Interviewer: The target is ribosomal silencing factor RsfS from Alloprevotella tannerae: MNSTPEIVNTIVQGMQEKKAFDVTIVDLRKIDTAPAEYFVLCNAGSPQQVEAVAGSVSDETRKALNERPAAAAGLDNAQWVAMDYGTVMVHIFLPEMREFYALESLWEDAEIKEIPNQD

The starting design is a 90-residue minibinder: FKFDGLDLSGLDLPEESKRFIEKMFVIAEKEAEKMAEEGEDIEFEQTAVYGDNIRAIVRVVVVNNVLDYTLIVTKDGKEERLTSVRELPQ

This is the structural model for those sequences.
């Protein structure tokens, strides 16, 4: 029903609504073993903001696309939240967790698009 | 499923939950391989809740190049535990 680009764009909108930063789209489509076609990554400055960003992504995808995540994890401590939209996985991190896991570097052939932070 | 010894097909879980668990293990395996190349120990754990009655804990531990992964599923108060161990290349 909804295209993968529509899902990605709506996720980014939800992230920006709650002022997530370092928003990054990881294009994994050339990698047969990847767990999704795209990762959409971002940072938030506190566990409370991580939770707010996750809620905003969920609300925006529901309102705009009538999409719900198939699964989500990490909401109990809000250090790294993962949300599964099938072809797209959302990852919301505290900055130290983003740096530690460095998901965008795990697949060397992935194409990376950084979304400018909103000032 | 890529991890040796973990067969999710027999678990009484929604298929969406099984697919998500598999995706998390793919990510965890890539992280474990990276950390092994760097000589670091790591503990990776995520907890997912599905509806009111299903809780899944995905745990991956790397110590001394040994990858130990565990899935703990609780459904309606009844727990199932799957484990596997793999030695990572140097």
């Amino acid at each position: 029903m909804n295209s993968t680009p529509e899902i990605v764009n709506t996720i980014v909108q939800g992230m920006q609504e709650k002022k997530a930063f370092d928003v990054t789209i990881v294009d994994l489509r050339k990698i047969d073993t990847a767990p999704a076609e795209y990762f959409v990554l971002c940072n938030a400055g506190s566990p409370q903001q991580v939770e707010a960003v996750a809620g905003s992504v969920s609300d925006e995808t529901r309102k705009a696309l009538n999409e719900r995540p198939a699964a989500a994890a990490g909401l109990d401590n809000a250090q790294w939240v993962a949300m599964d939209y099938g072809t797209v996985m959302v990852h919301i991190f505290l900055p130290e967790m983003r740096e530690f896991y460095a998901l965008e570097s795990l697949w060397e052939d992935a194409e990376i698009k950084e979304i400018p932070n909103q000032d | 499923f890529k991890f040796d010894g973990l067969d999710l097909s027999g678990l009484d879980l929604p298929e969406e939950s099984k697919r998500f668990i598999e995706k998390m293990f793919v990510i965890a395996e890539k992280e474990a391989e990276k950390m092994a190349e760097e000589g670091e120990d790591i503990e990776f754990e995520q907890t997912a809740v599905y509806g009111d009655n299903i809780r899944a804990i995905v745990r991956v531990v790397v110590v001394n190049n040994v990858l130990d992964y565990t899935l703990i599923v609780t459904k309606d108060g009844k727990e199932e535990r799957l484990t596997s161990v793999r030695e990572l290349p140097q």

How does it sit on the target?

Designer: All structures and binding effects here are computed predictions, not experimental results. The binder's first helix lies across the target's sheet, with binder F20, M24 and I27 against a patch that includes target F39, A71 to A73, W80 and M89. Further along, that helix meets target F100, Y101 and L106. The binder's first strand runs alongside and makes a backbone hydrogen bond with target G74.

Interviewer: The first step is K30R, in the helix. The lysine touches target L106 and W107 and hydrogen-bonds to the L106 backbone. What would you expect this to do to binding, if anything?

Designer: Probably nothing. Arginine makes the same contacts, as suits another long, positive side chain, though binder K34 loses touch with target L106. The starting design remains our baseline.

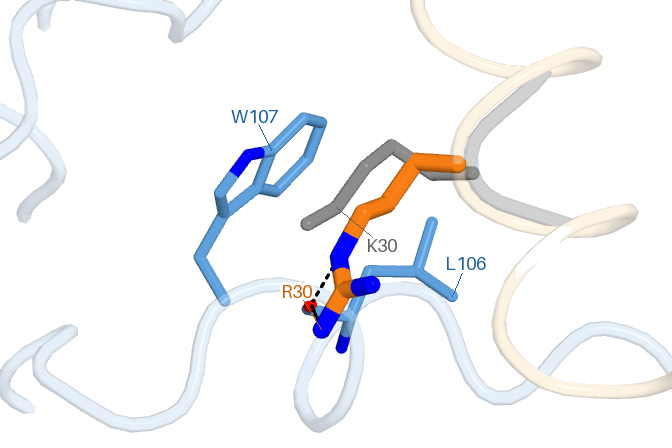
K30R beside target L106 and W107, with the old side chain in gray, the new one in orange and target residues in blue. Here and below, any dashes link polar atoms that lie close in one sampled model; the text follows the consensus of the predictions, so the two can differ.

Interviewer: I42E replaces a first-strand isoleucine that rests on target F100. Does this variant bind less well than the baseline?

Designer: No, it is predicted to bind better, and I42E is carried forward. Glutamate still touches F100. Binder I27 gains target P35, while binder K30 loses its hydrogen bond to target L106. These contacts don't readily explain the gain.

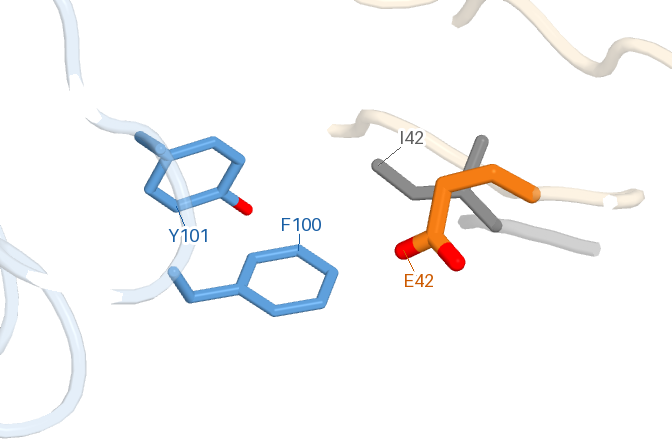
I42E with target F100 and Y101.

Interviewer: In the binder's helix, V26 leans on target P35. Is V26M likely to harm binding?

Designer: No, it is predicted to be neutral, so valine stays. Methionine reaches target A34 as well as P35, but covering more of this loop seems to add little.

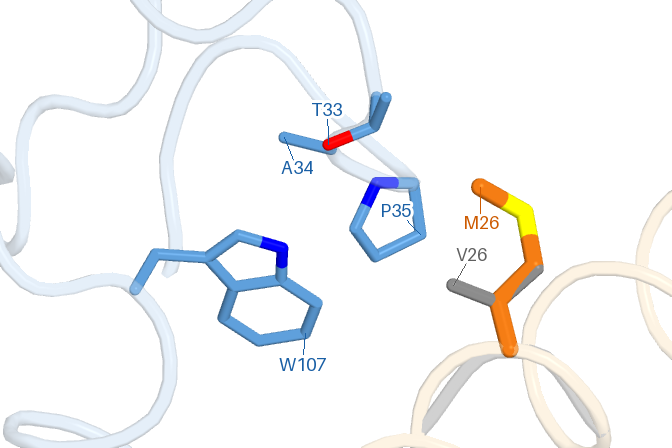
V26M with target T33, A34, P35 and W107.

Interviewer: Binder T74, in the third strand, has no lasting contact with the target. Does T74N favour or disfavour binding?

Designer: Neither, by the prediction, and the baseline stands. Asparagine also stays clear of the target, which probably explains why this polar swap goes unnoticed.

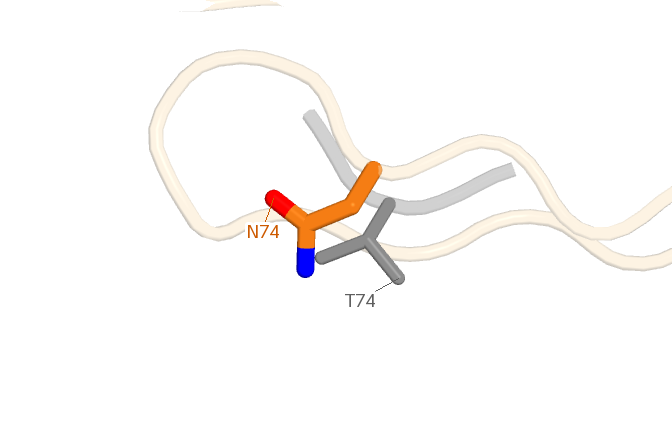
T74N, with no target residue near enough to draw.

Interviewer: Binder Q46, in the first strand, touches target A73 and hydrogen-bonds to the backbone of target W80. Is Q46M better, worse or equivalent?

Designer: Equivalent as modelled, so glutamine stays. Methionine cannot make that hydrogen bond and lies against W80 instead. Along the strand, binder E42, T47 and A48 lose contacts, while binder F1 gains target A34 and P35, and binder F20 gains target A82. The gains and losses may cancel.

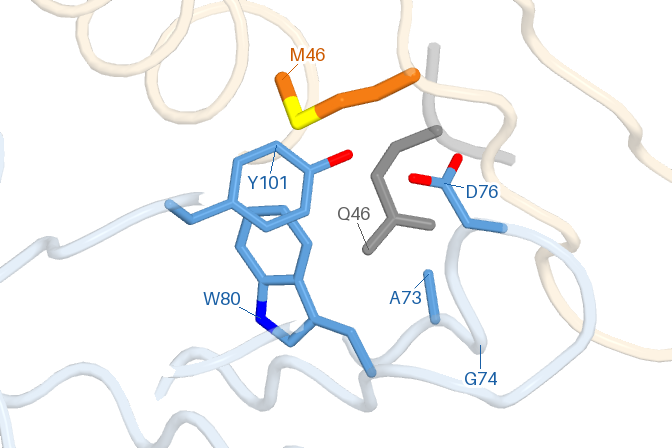
Q46M with target A73, G74, D76, W80 and Y101.

Interviewer: Next door, binder T47 pairs its backbone with that of target G74. Sum up what T47F does to binding.

Designer: Predicted binding is unaltered, and the edit is set aside. The backbone bond survives, as it needs no particular side chain. The ring meets target D76 and binder F1 settles on target T33 to P35, with no evident benefit.

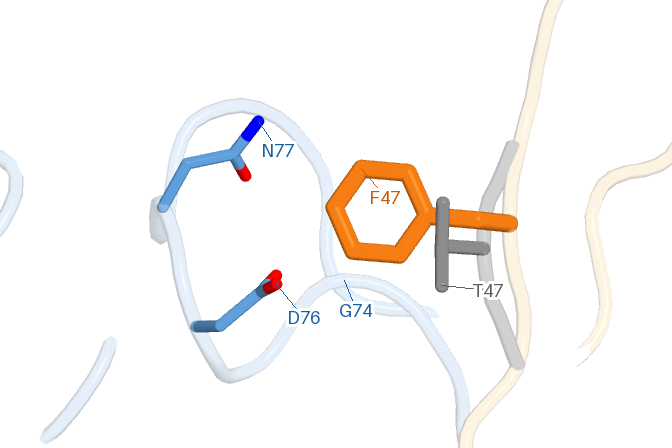
T47F with target G74, D76 and N77.

Interviewer: K30R comes up again, now with the lysine touching target L106 and W107 but making no hydrogen bond. What effect would you expect?

Designer: Probably none, so the baseline holds. Arginine keeps both contacts and restores the bond to the L106 backbone. Such a bond may be worth little when water can serve the same groups.

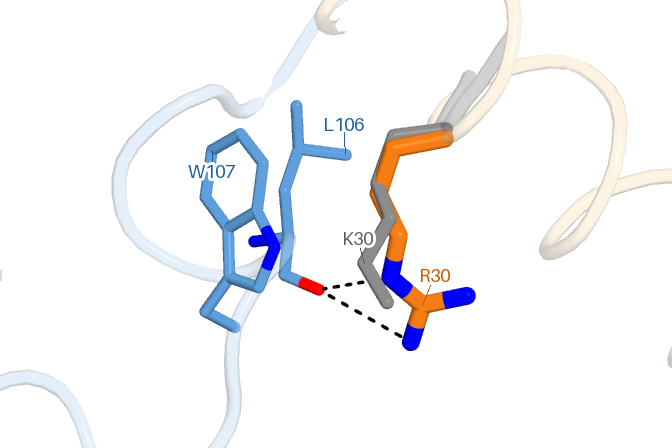
K30R with target L106 and W107.

Interviewer: A28L changes a helix alanine that has no steady contact with the target. Does it bind less well than the baseline?

Designer: No, its computed binding is better, and A28L joins I42E in the baseline. Leucine reaches target W80, while binder F44 shifts from W80 to target F100. The likely reason is that a longer nonpolar side chain covers a part of the tryptophan that alanine cannot reach.

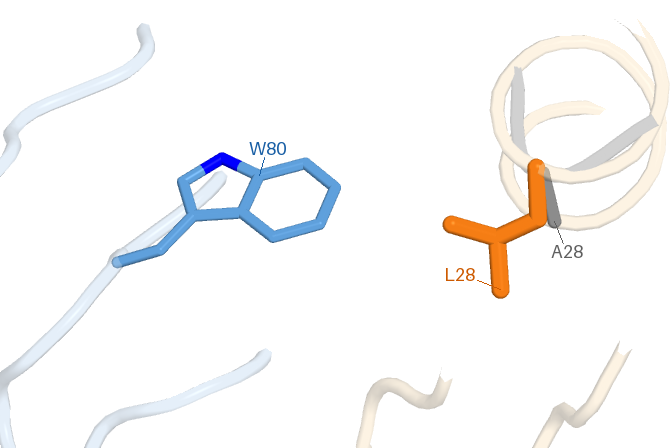
A28L with target W80.

Interviewer: Binder K23, in the helix, touches target P35, D84 and M89, forms a salt bridge with D84 and hydrogen-bonds to the backbone of target G86. Is K23I likely to be harmful?

Designer: No, the prediction is neutral, and lysine stays. Isoleucine keeps P35 and M89 but gives up both polar interactions, and binder I27 slips off P35. The salt bridge may barely repay the cost of taking its charges out of water.

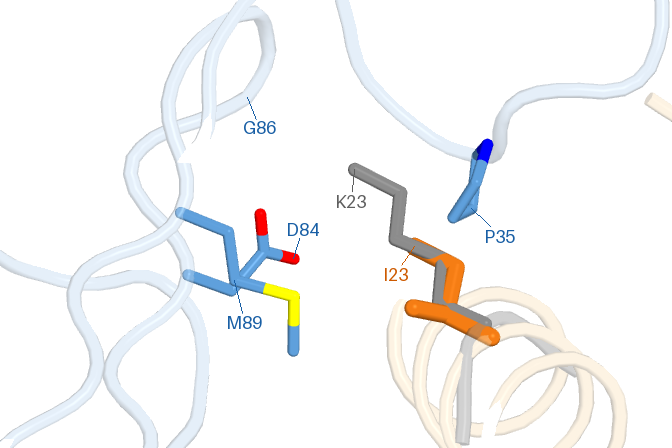
K23I with target P35, D84, G86 and M89.

Interviewer: K23A cuts that same lysine back to a methyl group. Does that favour or disfavour binding?

Designer: It is predicted to do neither, leaving the baseline as it is. Alanine only grazes target P35 and M89. Binder I27 loses M89, and binder K30 regains its bond to target L106. The lysine's contacts appear dispensable.

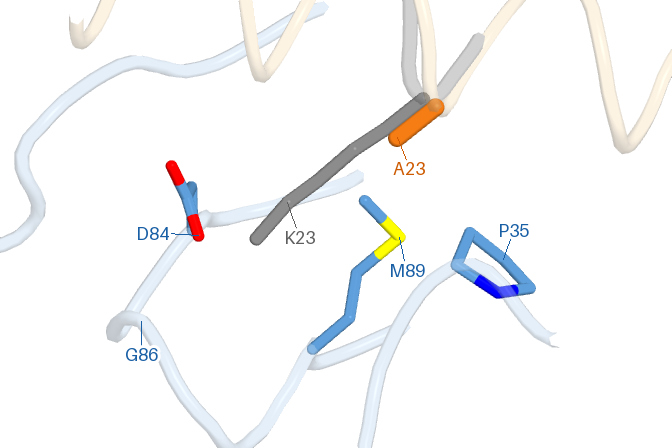
K23A with target P35, D84, G86 and M89.

Interviewer: Binder V49, in the first strand, just brushes target A72. How do you rate V49F: better, worse or equivalent?

Designer: Equivalent in the prediction, so it isn't kept. Its backbone now hydrogen-bonds with that of A72 and its ring lies on target D76, but binder R55 loses a salt bridge to D76. That may be an even trade.

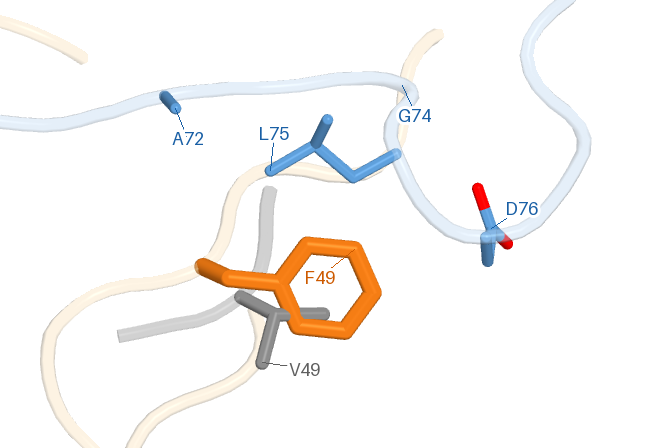
V49F with target A72, G74, L75 and D76.

Interviewer: K30R returns on the baseline that carries A28L, where the lysine still rests on target L106 and W107. What is the consequence for binding?

Designer: Essentially unaltered, as computed, and lysine remains. Arginine again adds the bond to the L106 backbone, and binder K34 gains one to target S105. Extra polar contacts at this edge seem to count for little.

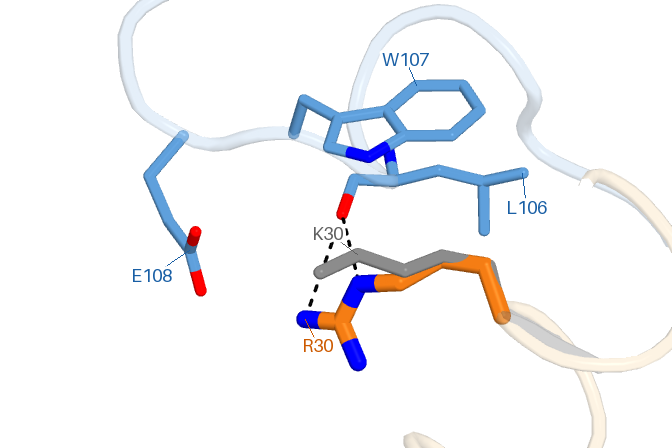
K30R with target L106, W107 and E108.

Interviewer: L28E replaces the helix leucine lying against target W80. What would you expect it to do to binding strength?

Designer: Probably weaken it, and by a large margin, so leucine stays. Glutamate makes no stable target contact, and binder F44 loses target F100. New contacts elsewhere, including binder F20 and M24 on target A82, don't compensate. I infer that the edit both uncovers the tryptophan and puts a charge in nonpolar surroundings.

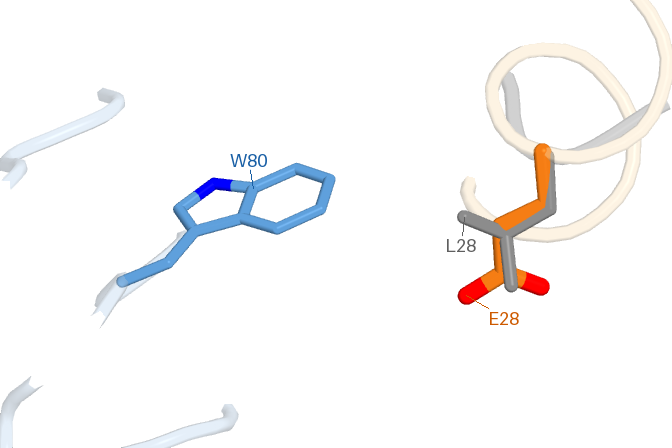
L28E with target W80.

Interviewer: K23Y changes the lysine that sits on target P35 and M89 and bonds to D84 and G86. Does this variant bind less well than the baseline?

Designer: Yes, less well in the prediction, and it is dropped. Tyrosine keeps P35 and M89 without the polar bonds, while binder I27 loses target P35, F39 and M89. Isoleucine and alanine give up the same bonds harmlessly, so the likelier cause is the stiff, bulky ring disturbing I27, one helical turn away.

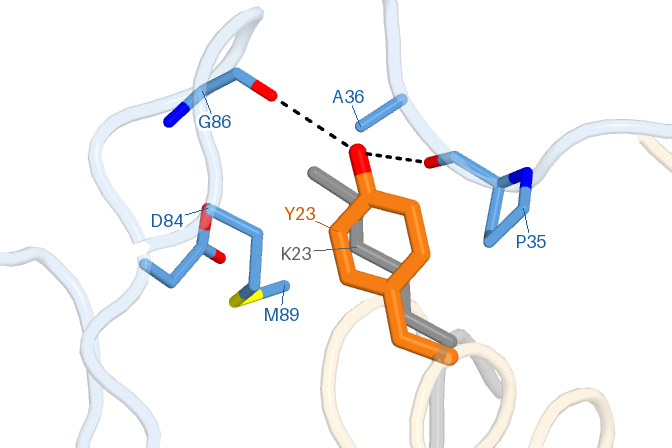
K23Y with target P35, A36, D84, G86 and M89.

Interviewer: Further along the helix, binder E31 touches target Y101 and L106. Is E31M likely to hurt?

Designer: No, it is expected to be neutral, and the baseline is unchanged. Methionine keeps those contacts and adds target W80 and L103. A nonpolar chain suits such neighbours, so the contacts don't explain the lack of gain.

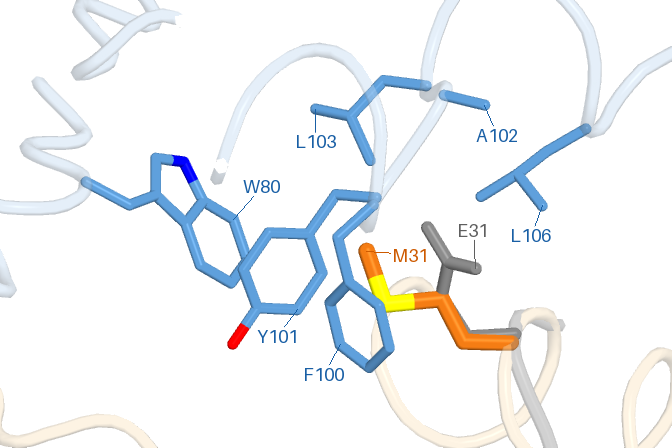
E31M with target W80, Y101, L103, L106 and their neighbours.

Interviewer: E31F puts a ring in place of that same glutamate. Does it favour or disfavour binding?

Designer: Neither, as modelled, so glutamate stays. Phenylalanine reaches the same target residues as methionine, and binder M24 gains target A82. This position seems to tolerate quite different chemistry.

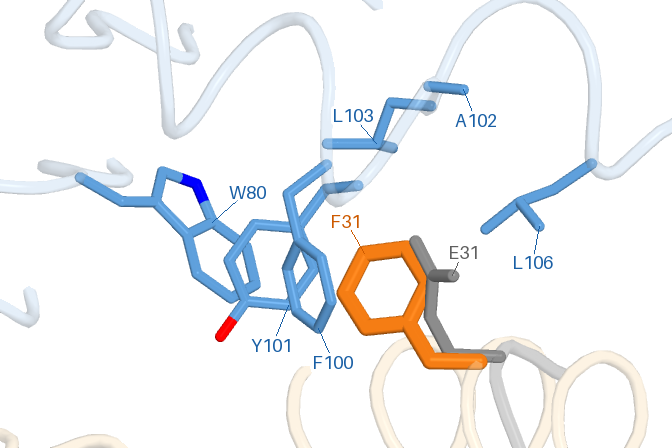
E31F with target W80, Y101, L103, L106 and their neighbours.

Interviewer: Near the start of the helix, binder S17 makes no consistent contact with the target. Is S17F a better binder, a worse one or equivalent?

Designer: A better one, by the prediction, and S17F enters the baseline. The ring settles on target A71, which binder Y50 gives up, and binder M24 gains target A82. Alanine's small side chain leaves room for a large partner, and phenylalanine may cover this end of the patch more snugly.

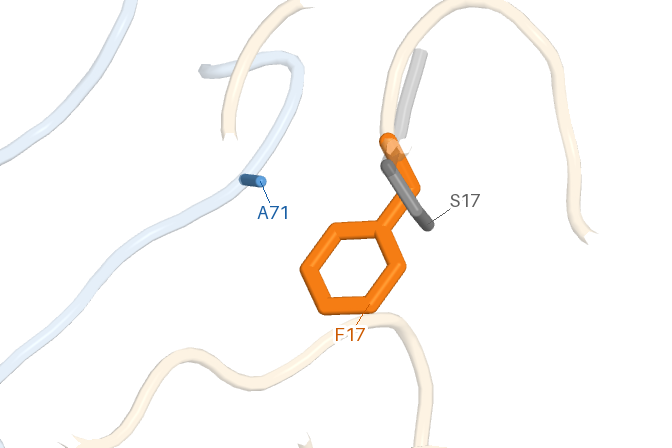
S17F with target A71.

Interviewer: K23R swaps the lysine, with its contacts to target P35, D84, G86 and M89, for another positive residue. Sum up the effect.

Designer: Predicted binding is unaltered, and lysine is retained. Arginine preserves the salt bridge and the G86 bond and adds one to the P35 backbone, while binder Y50 meets target A70. Though large, arginine is flexible, which may let it fit where tyrosine does not.

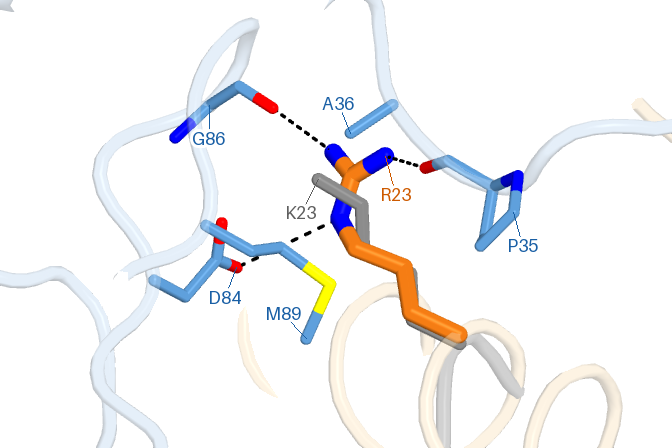
K23R with target P35, A36, D84, G86 and M89.

Interviewer: Binder R55, in the second strand, now only skims target D76. What would you expect from R55Y, if anything?

Designer: Probably no change in binding, so arginine stays. Tyrosine has no lasting target contact, and binder V49 comes to rest on target A72. There seems to be little to lose here.

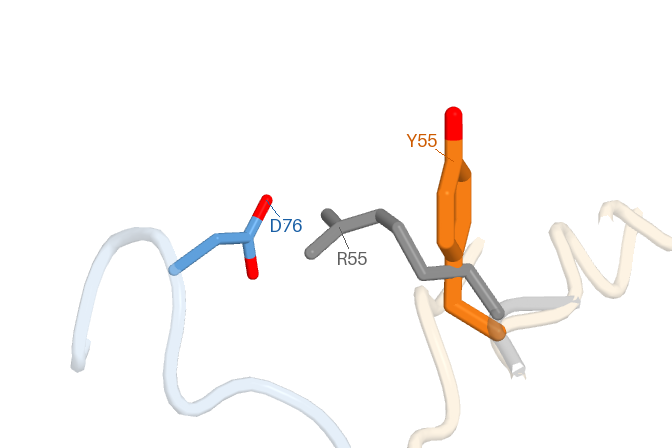
R55Y with target D76.

Interviewer: Which design comes out best overall?

Designer: The one carrying I42E, A28L and S17F, which is predicted to bind far better than the start, with a confidently modelled interface: FKFDGLDLSGLDLPEEFKRFIEKMFVILEKEAEKMAEEGEDEEFEQTAVYGDNIRAIVRVVVVNNVLDYTLIVTKDGKEERLTSVRELPQ

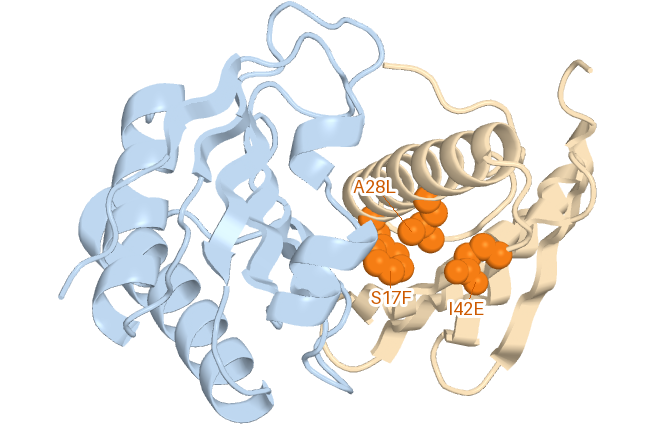
The final complex, with the target in pale blue, the binder in pale orange and the side chains that differ from the start as orange spheres.

Interviewer: So what does this target want from a binder?

Designer: The predictions favour nonpolar cover for its sheet. The clearest case is binder position 28, facing target W80, where leucine beats alanine and glutamate falls far below leucine. They also favour phenylalanine over serine at binder position 17, against target A71. Between these, binder F20, M24 and I27 form the hydrophobic centre, though no edit tests them directly.

Alongside, the binder's strand pairs with the backbone of target A72 and G74, and binder F44 meets target F100 and Y101. Glutamate is favoured over isoleucine at binder position 42, for reasons that remain unclear.

Binder positions 23, 30 and 31 touch the target but leave some freedom, and neither extra hydrogen bonds at 23 and 30 nor extra nonpolar contact at 31 improves predicted binding. What the predictions advise against is a negative charge at position 28 and a bulky ring at position 23, where it may unsettle the packing of binder I27.